# Designing a Minibinder Against a Putative Pre-16S rRNA Nuclease

The target was a putative pre-16S rRNA nuclease from a Porticoccaceae bacterium, a protein family associated with ribosomal RNA maturation. The binder was an 88-residue minibinder that met it through three helices.

Target sequence: MPRDARCQALIGFDFGLKRIGVATANITAKIATPLIVLNAKNGVPDWRSVSRIIDEWSPDLLVIGLPLNMDDSDGELSGRAKKFARQLSARFNKRAVMVDERLSSHEATKFRPSGKLDDLAAAFILETWLNAPSSASNP

Starting binder sequence: MFEGLSEEEKREKALELLREKAERTAERLAEKYGSEKASVLREIAGLAYGSAARQLKAVPEENLEEFVRERAERIPETVERPFLYYLQ

The target site combined helical residues, including Phe111, Leu120 and Phe124, with the strand residues Ala32 to Pro34 and a loop from Pro113 to Leu117. Charged residues, among them Asp100, Arg102, Glu107 and Lys110, lay around the greasy surface. Each design below was compared with the reference, meaning the best design so far. The structures and the binding effects, however reasonable they look, were all computed, and none was measured.

## 1. Isoleucine 44 to valine

The first mutation was p.Ile44Val, in the middle of binder helix 2. In the reference, Ile44 lay against target Leu120.

As a result of p.Ile44Val, predicted affinity held about level, and the reference stayed as it was. Val44 still touched target Leu120, although binder Gln55 lost its contact with target Thr128 and binder Tyr86 its contact with target Leu117. Valine is slightly smaller but equally nonpolar, which probably explains why so little changed.

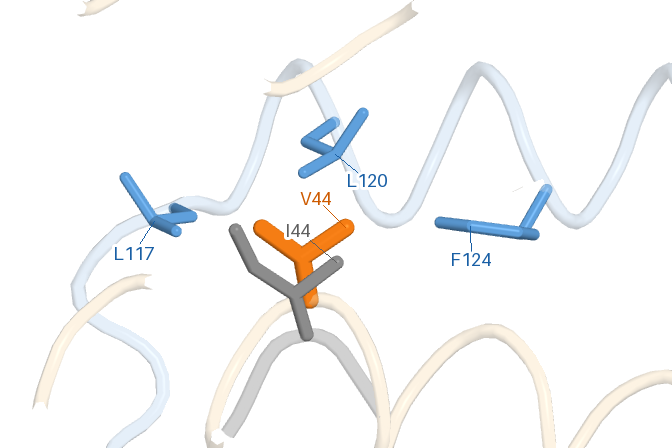
Close-up of p.Ile44Val, with target residues Leu117, Leu120 and Phe124. In every panel, a dashed line is a polar contact in that particular model; the discussion ignores those that don't recur across predictions.

## 2. Four mutations on helices 2 and 3

This design combined p.Leu47Ile, p.Ser51Glu, p.Thr78Met and p.Tyr86Glu. Leu47 had rested on target Leu120, Ala121 and Phe124. Ser51 touched Phe124 and hydrogen-bonded to Glu127, and Thr78 also met Phe124. Tyr86 covered target Pro34, Leu117 and Leu120 and hydrogen-bonded to Asp119.

The predicted binding outcome for the four mutations, with the reference as the point of comparison, was a loss, so none was kept. The model gave no reliable placement for the new side chains. Two of them introduced negative charge close to target Glu127 and Asp119, a likely source of repulsion, but the mutations were not separated.

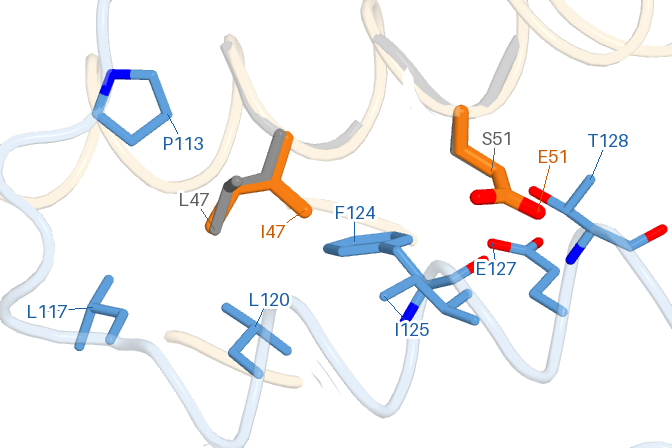
Close-up of p.Leu47Ile and p.Ser51Glu, laid onto the earlier design's pose, with target residues including Leu120, Phe124 and Glu127.

## 3. Glutamate 23 to leucine

The mutation p.Glu23Leu fell on binder helix 1, where Glu23 lay against target Phe111.

With p.Glu23Leu in place, the binder was predicted to outbind the reference, and it became the new reference. Leu23 kept the contact with Phe111. Nearby, binder Ala22 now touched Phe111 too, and binder Glu43 gained a hydrogen bond to the backbone of target Gly115. A nonpolar side chain probably suits an aromatic neighbor better than a charged one does.

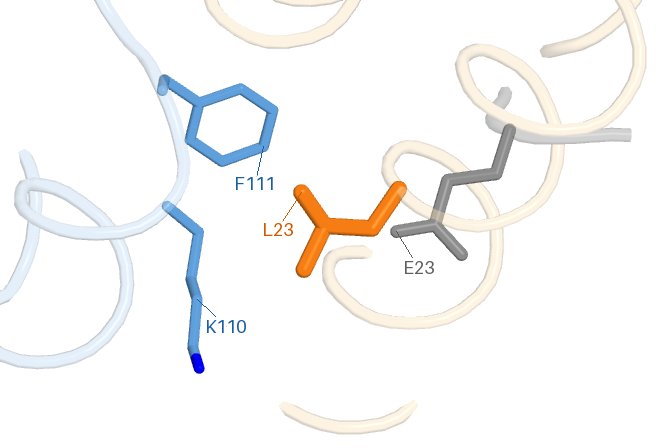
Close-up of p.Glu23Leu beside target residues Lys110 and Phe111, with the old side chain in gray, the new one in orange and the target in blue.

## 4. Proline 82 to phenylalanine

Next came p.Pro82Phe on binder helix 3. Pro82 touched only target Leu120.

As a result of p.Pro82Phe, predicted affinity increased, and the mutation was carried forward. Phe82 reached target Pro34, Leu120, Ala123 and Phe124. Binder Arg71 gained a hydrogen bond to target Asn131, and binder Tyr85 gained one to Asp119, while binder Ser51 lost its bond to Glu127. The larger aromatic side chain likely helped by covering more of the nonpolar surface.

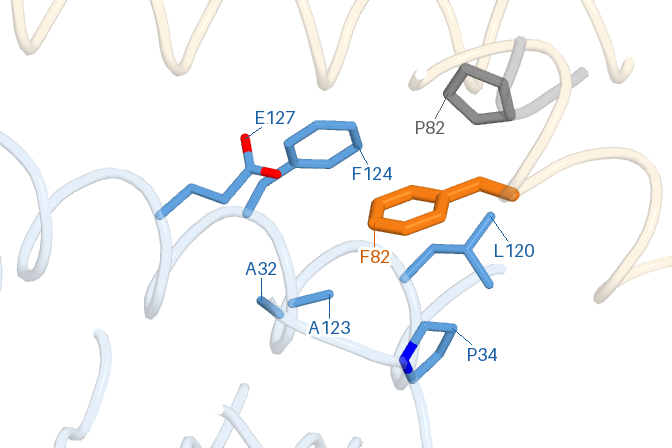
Close-up of p.Pro82Phe, with target residues including Pro34, Leu120, Ala123 and Phe124.

## 5. Glutamate 43 to arginine

The mutation p.Glu43Arg reversed a charge on helix 2. Glu43 touched target Pro113, Ser114 and Leu117, and hydrogen-bonded to Ser114 and to the backbone of Ser114 and Gly115.

The predicted binding outcome for p.Glu43Arg, with the reference as the point of comparison, was a wash, and the reference did not change. Arg43 kept only the contact with target Leu117. The contacts do not explain how the design absorbed the loss of those hydrogen bonds.

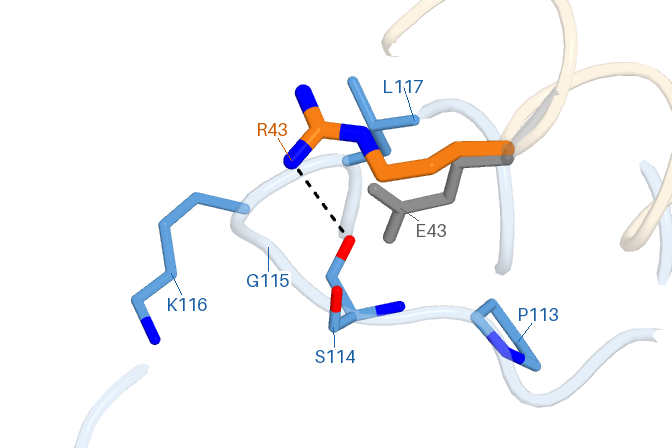
Close-up of p.Glu43Arg, with target residues Pro113 to Leu117.

## 6. Tyrosine 85 to histidine

The mutation p.Tyr85His was on helix 3. Tyr85 touched target Pro34, Asp119 and Leu120, and hydrogen-bonded to Asp119 and to the backbone of Leu35.

With p.Tyr85His in place, the binder was predicted to underperform the reference, so Tyr85 was retained. His85 still met target Pro34 but lost the other contacts, and binder Leu47 no longer touched Leu120. Histidine is smaller than tyrosine, and probably filled this edge of the site less well.

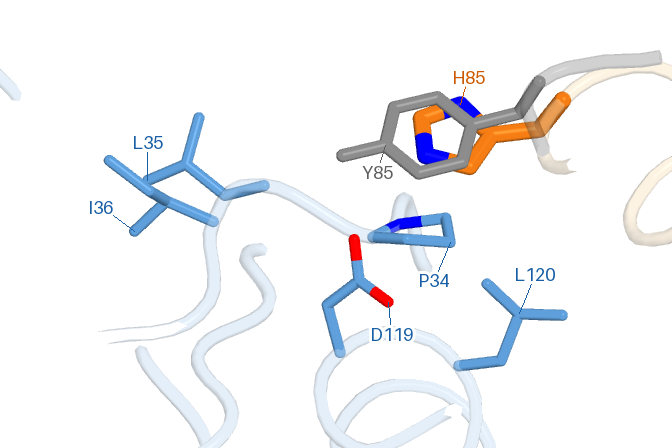
Close-up of p.Tyr85His, with target residues including Pro34, Asp119 and Leu120.

## 7. Four mutations on helices 1 and 2

This design joined p.Leu23Asp, p.Leu47Ile, p.Arg54Asn and p.Gln55Asn. Leu23 lay on target Phe111, and Leu47 on Leu120, Ala121 and Phe124. Arg54 touched target Glu101 and hydrogen-bonded to its backbone, while Gln55 met Thr128 and Asn131.

As a result of the four mutations, predicted affinity decreased greatly, and all were dropped. None of the new side chains could be placed with confidence. Putting a charge against target Phe111 was a plausible contributor, but the shares cannot be divided.

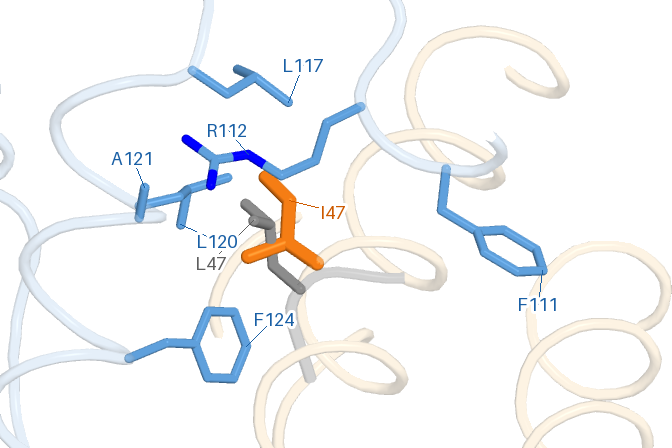
Close-up of p.Leu47Ile, with target residues including Leu120, Ala121 and Phe124.

## 8. Isoleucine 44 to lysine

The mutation p.Ile44Lys returned to helix 2, where Ile44 still lay against target Leu120.

The predicted binding outcome for p.Ile44Lys, with the reference as the point of comparison, was a large loss, and Ile44 stayed. The model offered no dependable position for Lys44. A positive charge beside nonpolar target Leu120 is a likely reason.

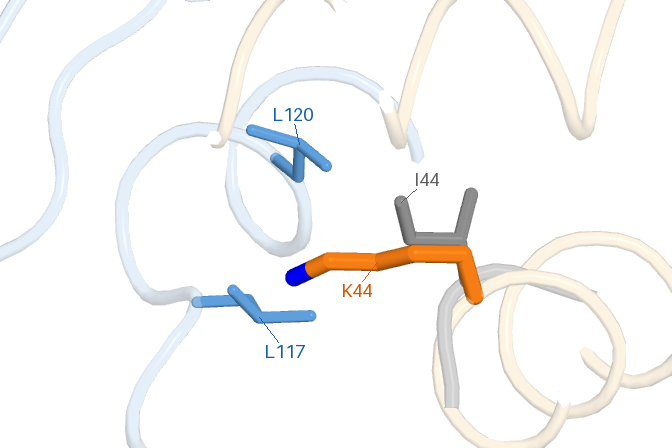
Close-up of p.Ile44Lys, laid onto the earlier design's pose, with target residues Leu117 and Leu120.

## 9. Isoleucine 44 to phenylalanine

The mutation p.Ile44Phe kept the same position nonpolar but made it bulkier. The residue replaced was again Ile44, touching target Leu120.

With p.Ile44Phe in place, the binder was predicted to fall far short of the reference, which was left unchanged. Once more, the new contacts could not be read reliably. Since valine had been tolerated here, size probably mattered as well as polarity.

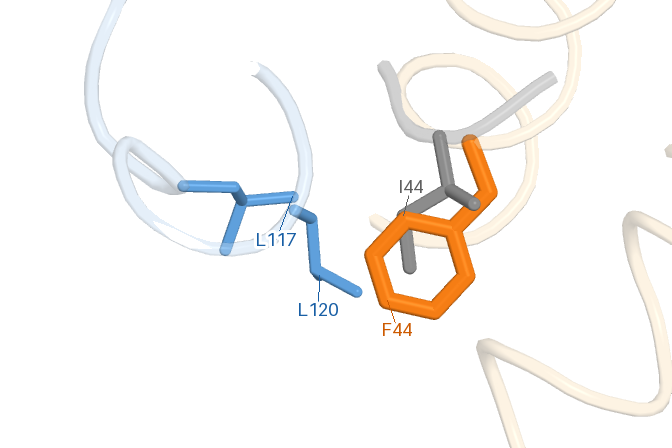
Close-up of p.Ile44Phe, with target residues Leu117 and Leu120.

## 10. Valine 40 to leucine

The mutation p.Val40Leu sat near the start of helix 2, where Val40 touched target Leu117.

As a result of p.Val40Leu, predicted affinity held about level, and Val40 remained in the reference. Leu40 made the same contact. Elsewhere, binder Tyr85 exchanged its hydrogen bond to target Asp119 for one to the backbone of Pro34, and binder Arg71 lost its bond to Asn131. Both side chains are nonpolar and similar in size, which fits the small effect.

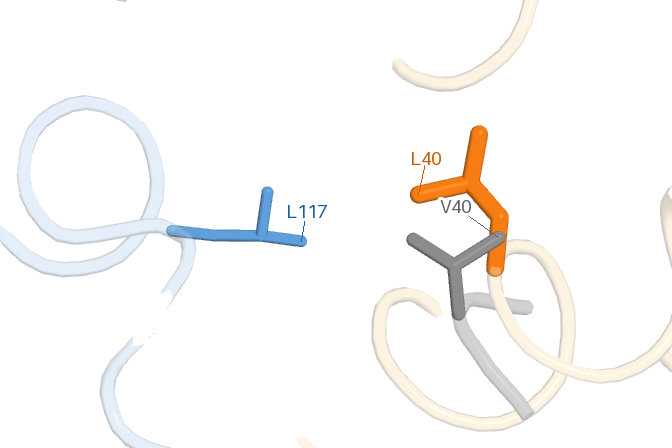
Close-up of p.Val40Leu, with target residue Leu117.

## 11. Serine 51 to threonine

The mutation p.Ser51Thr was on helix 2. Ser51 touched target Phe124 and hydrogen-bonded to Thr128.

The predicted binding outcome for p.Ser51Thr, with the reference as the point of comparison, was a loss, so Ser51 was kept. Thr51 still met Phe124, but its hydrogen bond to Thr128 was gone, as was binder Gln55's contact with that residue. Threonine's extra bulk may have disturbed a close fit.

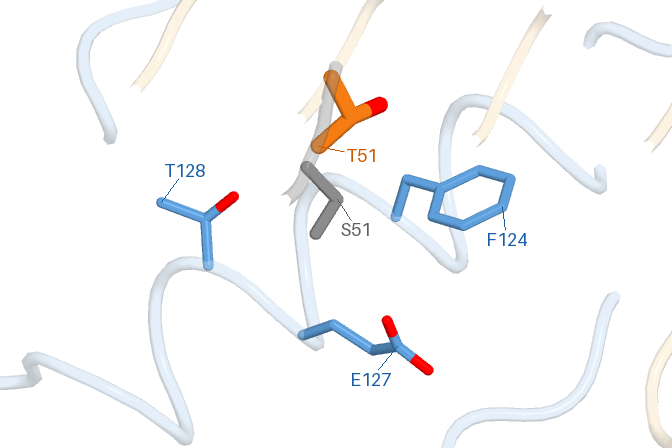
Close-up of p.Ser51Thr, with target residues Phe124, Glu127 and Thr128.

## 12. Arginine 54 to glutamine

The mutation p.Arg54Gln lay further along helix 2. Arg54 touched target Glu101 and hydrogen-bonded to its backbone.

With p.Arg54Gln in place, the binder was predicted to outbind the reference by a wide margin, and it took over as the reference. Gln54 touched target Asp100 and hydrogen-bonded to the backbone of Arg102. A neutral polar side chain may suit this spot because it brings no positive charge near target Arg102.

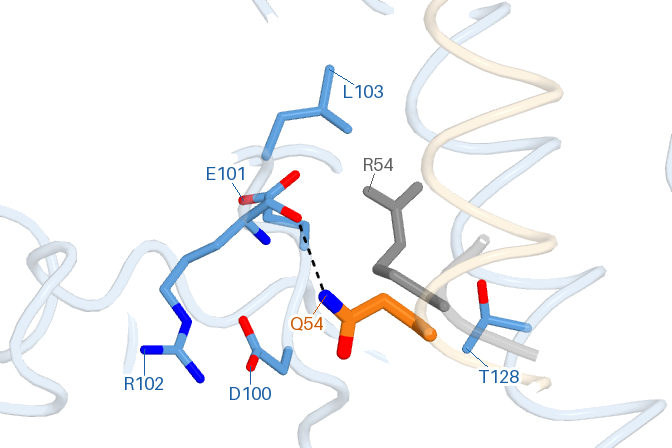
Close-up of p.Arg54Gln, with target residues including Asp100, Glu101 and Arg102.

## 13. Tyrosine 85 to histidine, in the new reference

The mutation p.Tyr85His was tried again, now alongside Gln54. Tyr85 touched target Pro34 and Leu120 and hydrogen-bonded to Asp119.

As a result of p.Tyr85His, predicted affinity decreased greatly, and Tyr85 was retained. His85 again kept only target Pro34, and binder Arg19 lost its contact with Lys110. The smaller ring probably remained a poor substitute.

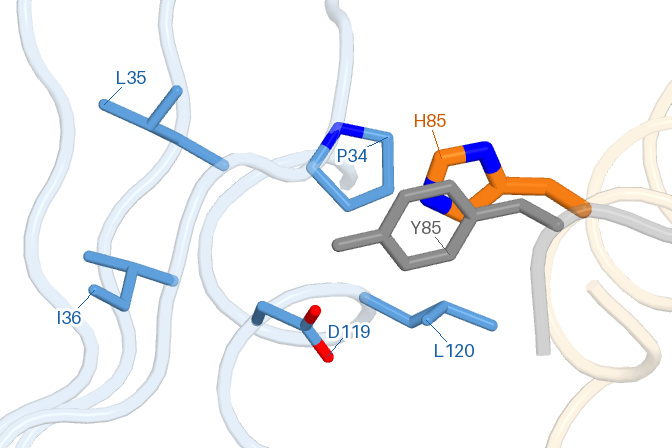
Close-up of p.Tyr85His in the newer reference, with target residues including Pro34, Asp119 and Leu120.

## 14. Four mutations across all three helices

This design combined p.Glu12Arg, p.Gly46Ser, p.Gln54Arg and p.Phe82Tyr. Glu12 had no steady target contact, and Gly46 only grazed target Leu103 and Phe111. Gln54 touched Asp100 and hydrogen-bonded to the backbone of Arg102, while Phe82 covered Pro34, Leu120, Ala123 and Phe124.

The predicted binding outcome for the four mutations, with the reference as the point of comparison, was a large loss, and the reference stood. Arg54 now touched target Glu101, Arg102 and Leu103. Tyr82 kept most of its nonpolar contacts and hydrogen-bonded to Glu127 and the backbone of Ala32. Restoring positive charge near Arg102 may have hurt, but the mutations were not isolated.

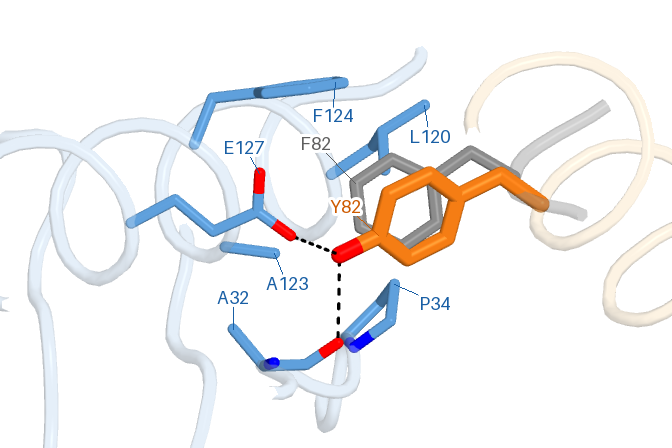
Close-up of p.Phe82Tyr, with target residues including Ala32, Leu120, Phe124 and Glu127.

## 15. Alanine 58 to tyrosine

The mutation p.Ala58Tyr was near the end of helix 2, where Ala58 made only marginal contact with target Ala132 and Ser134.

With p.Ala58Tyr in place, the binder was predicted to match the reference, which was kept. Tyr58 lay against target Ala132 and Ser135. The larger side chain found a surface to rest on, but the contacts do not show why this brought no clear benefit.

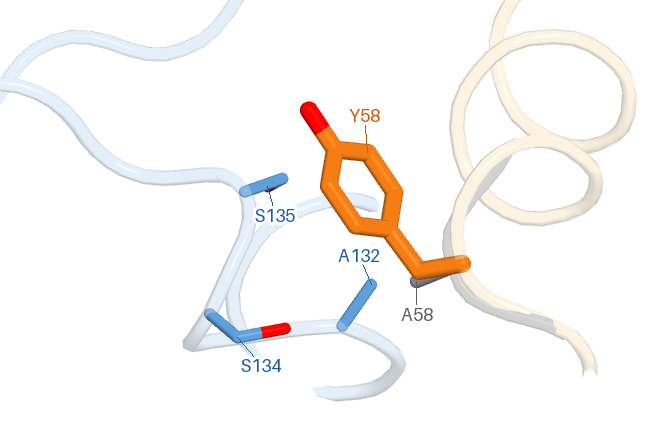
Close-up of p.Ala58Tyr, with target residues Ala132, Ser134 and Ser135.

## 16. Arginine 19 to phenylalanine

The mutation p.Arg19Phe was on helix 1. Arg19 formed a salt bridge with target Glu107 and touched Lys110 and Phe111.

As a result of p.Arg19Phe, predicted affinity held about level, and Arg19 stayed in the reference. Phe19 touched target Glu107, Lys110 and Phe111. Aromatic contact with Phe111 may have offset the lost salt bridge.

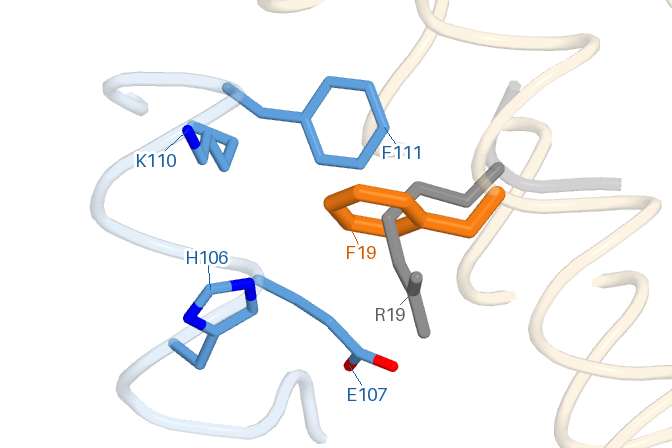
Close-up of p.Arg19Phe, with target residues His106, Glu107, Lys110 and Phe111.

## 17. Four mutations, two of them seen alone

This design combined p.Arg19Phe, p.Ala58Tyr, p.Thr78Gln and p.Phe82Tyr. The old Arg19 and Ala58 contacts were those just described. Thr78 touched target Phe124, and Phe82 covered Pro34, Leu120, Ala123 and Phe124.

The predicted binding outcome for the four mutations, with the reference as the point of comparison, was a gain, and all four were carried forward. Phe19 and Tyr58 made the same contacts as before. Gln78 kept Phe124 and hydrogen-bonded to target Glu127, while Tyr82 hydrogen-bonded to the backbone of Ala32. Binder Arg74 also gained a salt bridge with Glu127. Added polar contacts beside nonpolar ones may have helped, but no single mutation can take the credit.

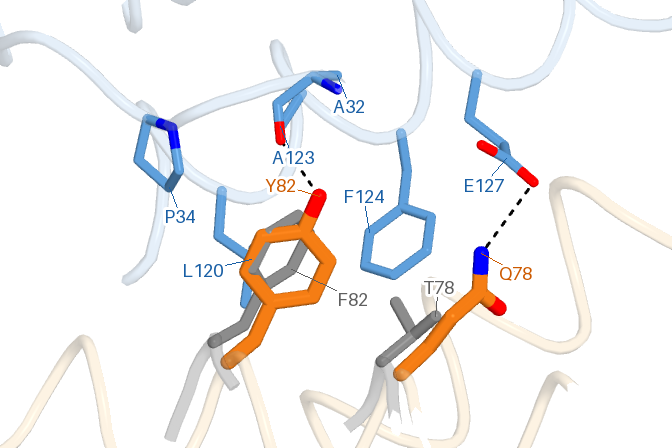
Close-up of p.Phe82Tyr and p.Thr78Gln, with target residues including Ala32, Leu120, Phe124 and Glu127.

## The best design and what this target wants

The last design was the best overall, and was predicted to bind far better than the starting binder. Whether it binds in reality is unknown.

Final binder sequence: MFEGLSEEEKREKALELLFEKALRTAERLAEKYGSEKASVLREIAGLAYGSAAQQLKYVPEENLEEFVRERAERIPEQVERYFLYYLQ

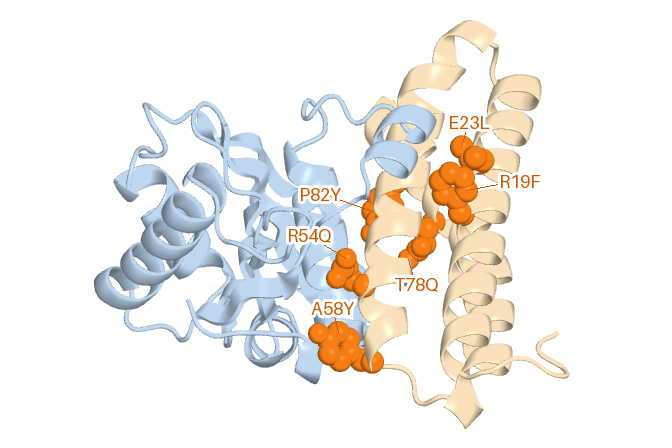
The whole final complex, with the target in pale blue, the binder in pale orange and the side chains that differ from the start as orange spheres.

The predictions favor a nonpolar center facing target Leu120 and Phe124. Binder position 44 wants a compact aliphatic residue: isoleucine and valine were equivalent, while lysine and phenylalanine were both strongly unfavorable. Leu47 covers the same surface, but isoleucine there was tested only in groups that did worse. Position 82 favors phenylalanine over proline, and tyrosine worked within the best combination, though not in an earlier one. Position 85 should remain tyrosine, since histidine was predicted to be worse both times.

Toward target Phe111, leucine at position 23 is favored over glutamate. Position 19 accepts arginine or phenylalanine. Near target Asp100 and Arg102, glutamine at position 54 is clearly preferred to arginine. Serine at position 51 is favored over threonine, and glutamine at 78 is promising but was never isolated.

Positions 40, 43 and 58 appear more tolerant, so changes there are less likely to matter alone. The main things to avoid are charge or excess bulk against Leu120 and a smaller ring at position 85. Negative charge near target Asp119 or Glu127 also deserves caution, although it was tested only in combination.